Interviewer: A phenylalanine on one strand of our target, a SnoaL-like domain from Streptococcus, touches two helices of a 90-residue minibinder.

The target sequence is MTNLETLTLFFRAENQRDWKTCQKFLHTKIIWELHEQKVSIIHGIEDYLYKIQQAYRHNTVQFSRLHTFSTDENRIVTILKNDFSQLSCDIFEFENGLIVREYKYLL

The starting binder is SGQELLNGVKLRFNVLKWLREEIDKMPAKEKDEIESAKEAFLKVLDQFKKAAKKAKEEAPEVAEEVEKIKEEKEKVLKEVEEILERKRKA

Co-folded model of the target and the binder:
């Protein structure tokens, strides 16, 4: 399974709030760099899953890929758009088929 | 705050610079990937313009620094245009 296929399944699970499935695609030592009003650095799969679940705890907001490209097999760049037309630039890095780093820039 | 608005402009500018570097690395033969990266660049550019406009309107105290970043952005835009033209011709 390619990293692009993994990312597609991860996004689908996230939109479904299927955190058990999301967990399968995450490296246990994942680092999430979240750039919004402030920069937050989230370490490890437990804190990642906690943070992302909190972000979705009271909403059914969906998102989709607007643009996707890659310069090597272990790094995928996406522009995402949600139901409120809010955009983000999300960069995913992979190790052994698992997401090991995510940068998210809220646009 | 003015600083928060300025930081938003800087964030989007940094993404534009990062996209320039990624586009420059792409093999010219990967035409579909290059087109996707160009579209991503243009989308972030639009977000930059909106953030710069908002910062200047709502926080005049940062306007001078925003204008300096806009000048740097024009250099980045010109470089991306040149990179894309080279890849188109290759």
């Amino acid at each position: 399974m390619t990293n692009l296929e993994t990312l597609t399944l991860f996004f689908r699970a996230e939109n479904q709030r299927d955190w058990k499935t999301c967990q399968k695609f995450l490296h246990t030592k994942i680092i999430w760099e979240l750039h919004e009003q402030k920069v937050s650095i989230i370490h490890g799969i437990e804190d990642y899953l906690y943070k992302i679940q909190q972000a979705y705890r009271h909403n059914t907001v969906q998102f989709s890929r607007l643009h996707t490209f890659s310069t090597d097999e272990n790094r995928i760049v996406t522009i995402l758009k949600n139901d409120f037309s809010q955009l983000s630039c999300d960069i995913f890095e992979f190790e052994n088929g698992l997401i090991v780093r995510e940068y998210k820039y809220l646009l | 705050s003015g600083q928060e608005l300025l930081n938003g402009v800087k964030l989007r500018f940094n993404v534009l610079k990062w996209l320039r570097e990624e586009i420059d690395k792409m093999p010219a033969k990967e035409k579909d990937e290059i087109e996707s990266a160009k579209e991503a660049f243009l989308k972030v550019l639009d977000q930059f313009k909106k953030a710069a406009k908002k910062a200047k309107e709502e926080a005049p105290e940062v306007a001078e620094e925003v204008e300096k970043i806009k000048e740097e952005k024009e250099k980045v835009l010109k470089e991306v245009e040149e990179i894309l033209e080279r890849k188109r011709k290759a």

How should I read the comparisons?

Designer: Every structure and every effect on binding described here is computed, not measured. That phenylalanine is the target's Phe69. Mutations are always in the binder, and each variant is compared with the parent sequence, the best design so far.

Interviewer: Ala40, in helix 2, rests against the target's Ile79. What does Ala40Leu do?

Designer: It ranks far worse, and no reliable bound arrangement emerges. There is probably too little room for leucine.

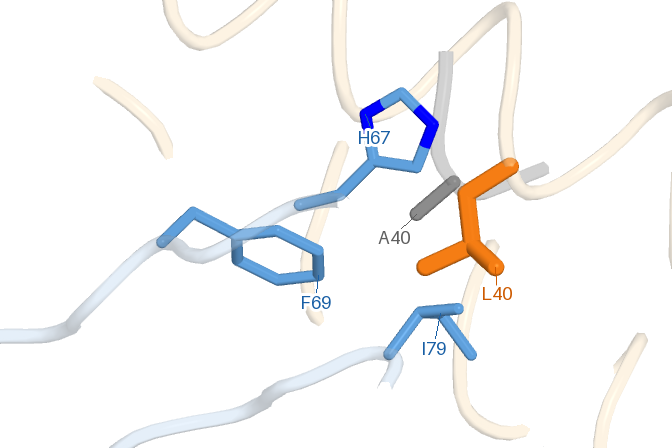
Ala40Leu near target His67, Phe69 and Ile79, with the old side chain gray, the new orange and target residues blue. Here and below, any dashes link polar atoms that lie close in one sampled model; a bond that most other predictions lack is treated as absent in the text.

Interviewer: Ser36, on the same helix, only grazes target His67, Thr68 and Phe69. What about Ser36Trp?

Designer: Predicted binding is much weaker. Tryptophan still only brushes those residues, while contacts shift elsewhere: binder Trp18 loses target Val77, and binder Gln47 loses target Leu107. Its bulk may disturb how the helices sit.

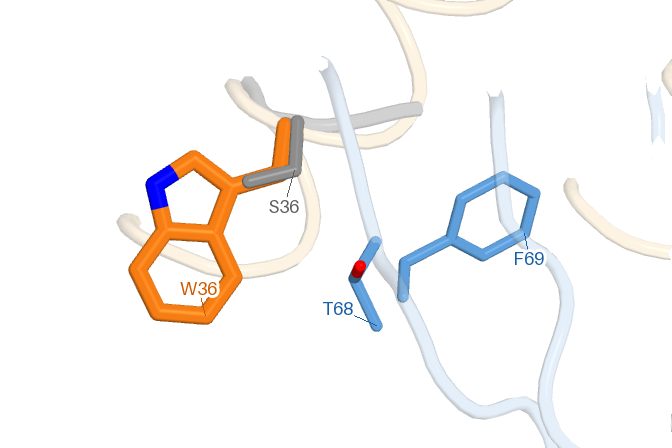
Ser36Trp beside target Thr68 and Phe69.

Interviewer: Glu33, in helix 2, lies against target Phe69 and hydrogen-bonds to the backbone of Ser70. And Glu33Arg?

Designer: It is predicted to diminish binding greatly. The complex is too uncertain to read contacts from, but a long, positive side chain may not suit this spot.

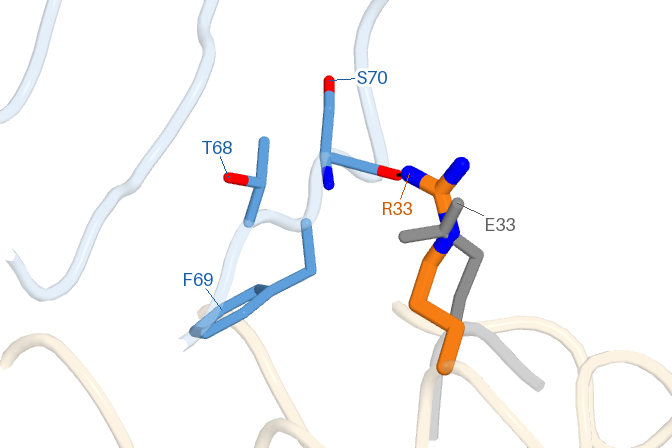
Glu33Arg with target Thr68, Phe69 and Ser70.

Interviewer: Glu39Arg makes the same swap where helix 2 meets target His67. How does it fare?

Designer: It ranks about the same. Arginine keeps that contact, so charge seems to matter little here.

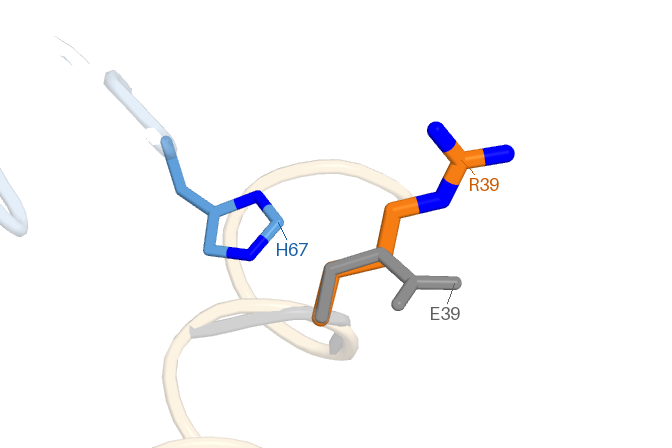
Glu39Arg next to target His67.

Interviewer: What if Ala40Gly removes the methyl group touching target Ile79?

Designer: Predicted binding is weaker. Glycine hardly reaches target Ile79 or His67. The methyl probably fills a small space, and alanine also favors a helix more than glycine does.

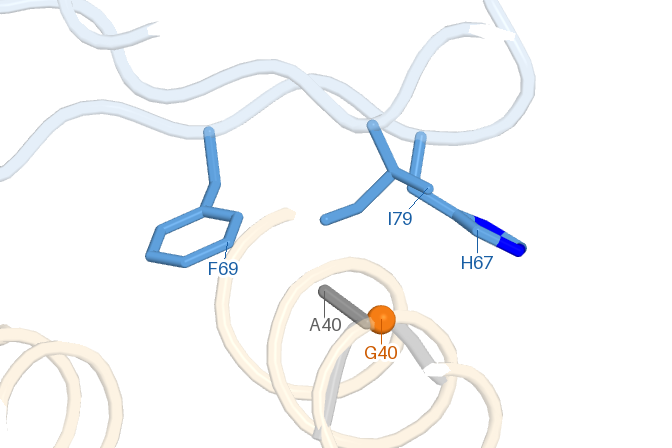
Ala40Gly with target His67, Phe69 and Ile79.

Interviewer: In helix 1, Glu22 hydrogen-bonds to target Thr71 and forms a salt bridge with Arg75. What happens with Glu22Thr?

Designer: It ranks worse. Threonine touches target Val77 but makes neither polar interaction, which likely accounts for the drop.

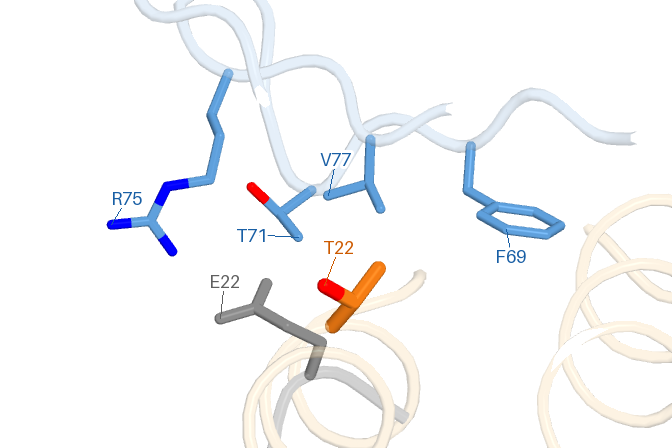
Glu22Thr among target Phe69, Thr71, Arg75 and Val77.

Interviewer: And Glu22Lys, replacing that same partner of target Thr71 and Arg75?

Designer: It is predicted to destabilize the complex severely, with no dependable placement of the binder. Lysine presumably turns attraction to Arg75 into repulsion.

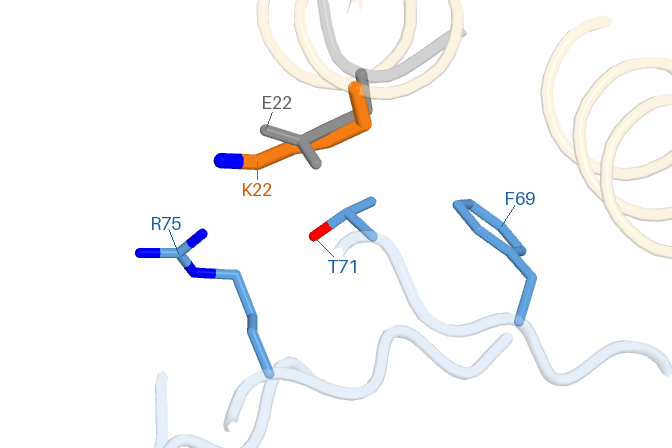
Glu22Lys near target Phe69, Thr71 and Arg75.

Interviewer: Leu19, also in helix 1, leans on target Phe69. How does Leu19Arg compare?

Designer: It ranks far worse, and its contacts cannot be assigned with confidence. Burying a charge against this hydrophobic surface is probably costly.

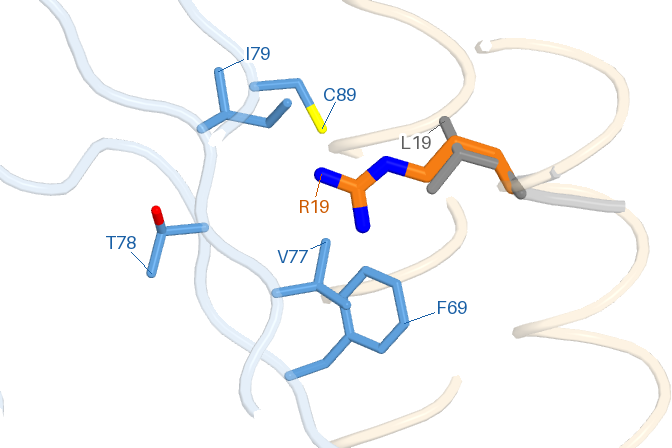
Leu19Arg laid onto the parent's pose, with target Phe69, Val77, Thr78, Ile79 and Cys89.

Interviewer: Met26, in the loop between these helices, touches target Phe69 and Thr71. What about Met26Leu?

Designer: It is predicted to boost binding, and this variant becomes the parent sequence. Leucine sits against target Thr71, while binder Glu22 gains contact with Phe69. A less flexible hydrophobic side chain may help this corner settle.

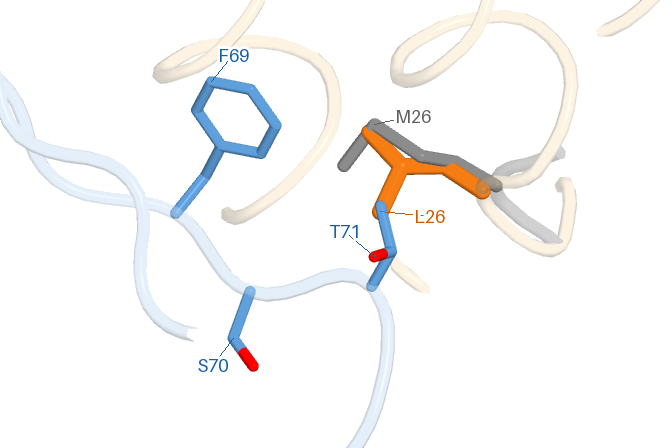
Met26Leu beside target Phe69, Ser70 and Thr71.

Interviewer: Trp18, in helix 1, now contacts target Val77 and Ile91. What does Trp18Ile do?

Designer: Predicted binding is stronger, so it joins Met26Leu in the parent sequence. Isoleucine meets target Tyr105, and binder Glu4 and Asn7 gain hydrogen bonds to Gln37 in a target loop. The smaller side chain may let the start of the helix approach that loop.

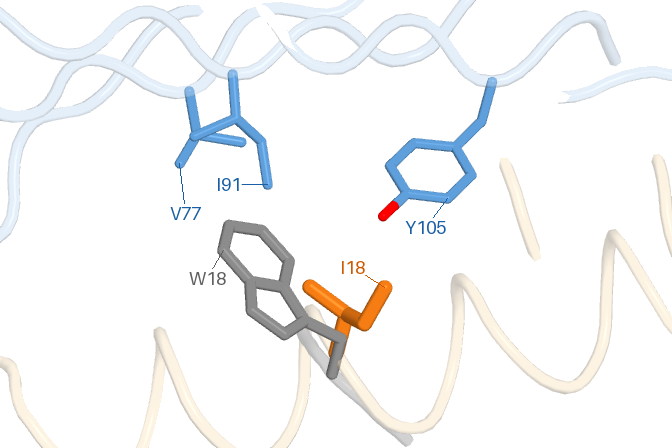
Trp18Ile with target Val77, Ile91 and Tyr105.

Interviewer: Back at Glu39, against target His67, what comes of Glu39Asn?

Designer: Predicted binding is essentially unchanged, and glutamate stays. Asparagine touches His67 too, suggesting a tolerant position.

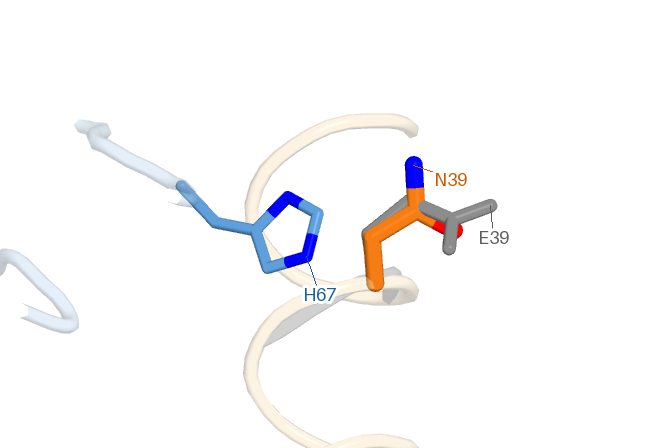
Glu39Asn next to target His67.

Interviewer: Glu33 still contacts target Phe69 and bonds to the Ser70 backbone. How about Glu33Leu?

Designer: It ranks worse. Leucine keeps Phe69 but no longer engages Ser70, and the distant hydrogen bonds to target Gln37 disappear. Either loss could contribute.

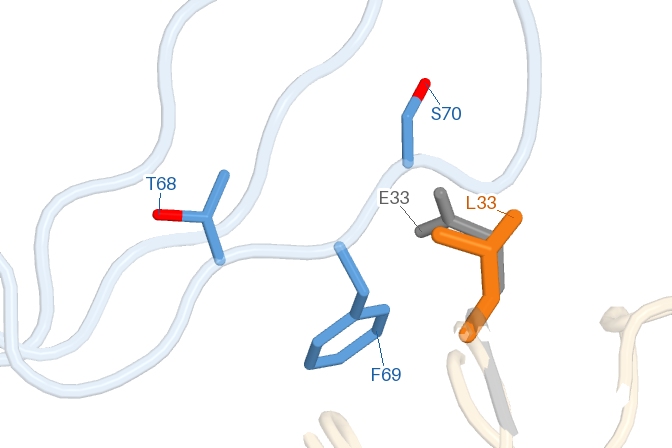
Glu33Leu near target Thr68, Phe69 and Ser70.

Interviewer: What does Ala40Arg do at the contact with target Ile79?

Designer: It is predicted to diminish binding sharply and yields no trustworthy complex. As with leucine, crowding is the likely cause, perhaps compounded by a buried charge.

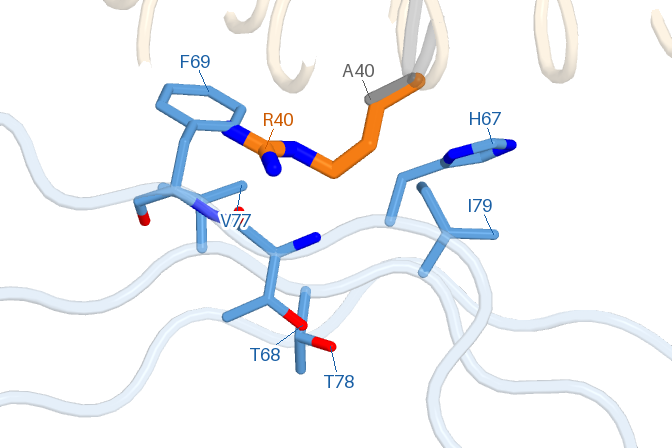
Ala40Arg laid onto the parent's pose, with target His67, Thr68, Phe69, Val77, Thr78 and Ile79.

Interviewer: And Glu33Phe, replacing the glutamate that meets target Phe69 and Ser70?

Designer: It ranks about level with the parent sequence and is not carried forward. The ring lies against both residues, which may compensate for the lost hydrogen bond in a way leucine cannot.

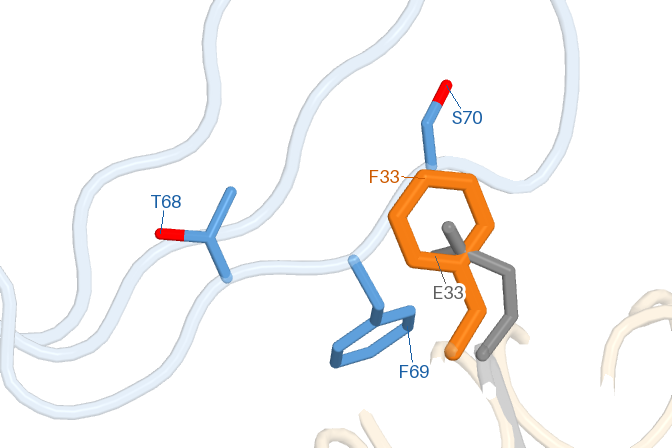
Glu33Phe with target Thr68, Phe69 and Ser70.

Interviewer: Val15, in helix 1, sits against target Cys89 and Tyr105. What happens with Val15Trp?

Designer: Predicted binding is far weaker. Tryptophan keeps both and adds target Ile91 and Leu107, but the hydrogen bonds to target Gln37 vanish and binder Leu11 loses target Glu36. The large ring may lever the start of the helix away.

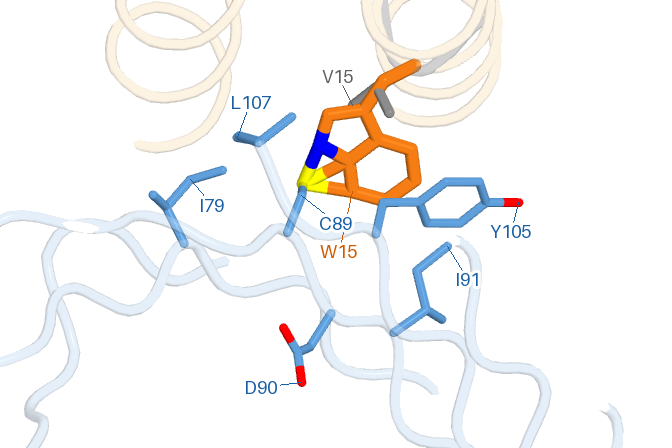
Val15Trp among target Ile79, Cys89, Asp90, Ile91, Tyr105 and Leu107.

Interviewer: Lys25, late in helix 1, touches target Thr71 and lies near the similarly charged Arg75. What about Lys25Arg?

Designer: The ranking hardly moves, so lysine stays. Arginine keeps both the contact and the charge, which probably explains the tie.

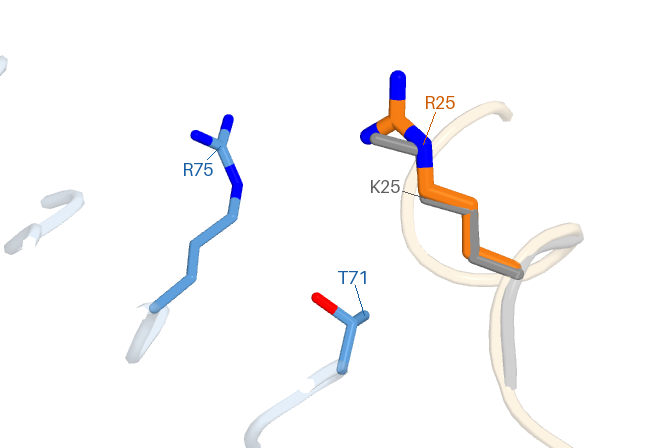
Lys25Arg beside target Thr71 and Arg75.

Interviewer: Glu22 now touches target Phe69 and Val77 besides bonding to Thr71 and Arg75. How does Glu22Thr fare in this parent sequence?

Designer: It is again predicted to destabilize the complex. Threonine retains only Phe69, and binder Leu19 loses its contact with that ring. A drop in both backgrounds suggests that glutamate's reach and charge matter.

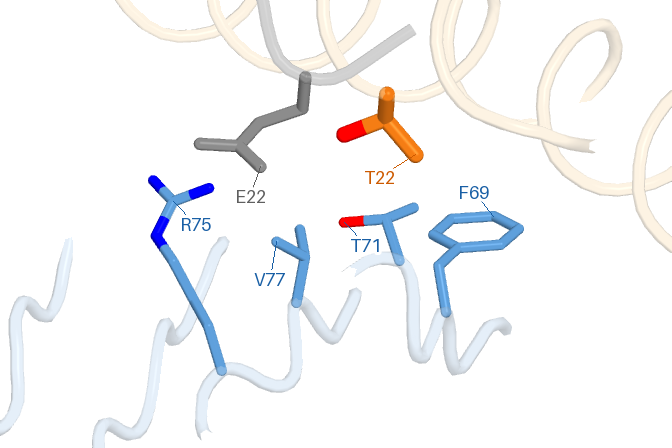
Glu22Thr with target Phe69, Thr71, Arg75 and Val77.

Interviewer: Which design ranks best overall?

Designer: Met26Leu/Trp18Ile, which ranks far better than the start and has a confidently predicted interface. In this model, binder Leu26 touches target Phe69 as well as Thr71.

Its sequence is SGQELLNGVKLRFNVLKILREEIDKLPAKEKDEIESAKEAFLKVLDQFKKAAKKAKEEAPEVAEEVEKIKEEKEKVLKEVEEILERKRKA

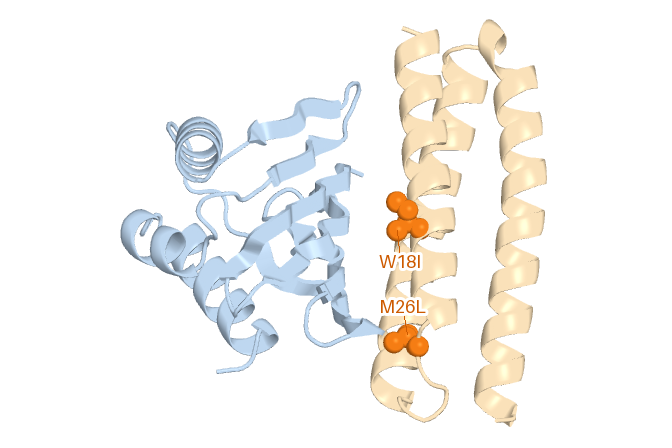
The whole final complex, with the target pale blue, the binder pale orange and the Met26Leu/Trp18Ile side chains as orange spheres.

Interviewer: So what does this target want from a binder?

Designer: The predictions favor modestly sized hydrophobic side chains across the target's strands. On the binder, that means Val15 against target Cys89 and Tyr105, Ile18 against Tyr105, and Leu19 and Leu26 around target Phe69. Over target Ile79, binder position 40 does best with alanine, since glycine seems too small and leucine and arginine too large.

They also favor binder Glu22, pairing with target Thr71 and Arg75, and a residue at binder position 33 that engages both target Phe69 and Ser70, as glutamate and phenylalanine do. Binder position 39 accepts negative, positive or neutral polar side chains, and 25 takes lysine or arginine.

The changes to avoid, by these predictions, are positive charges at binder positions 19, 22, 33 and 40, and tryptophan at 15, 18 or 36. A larger side chain can touch more of the target and still rank worse.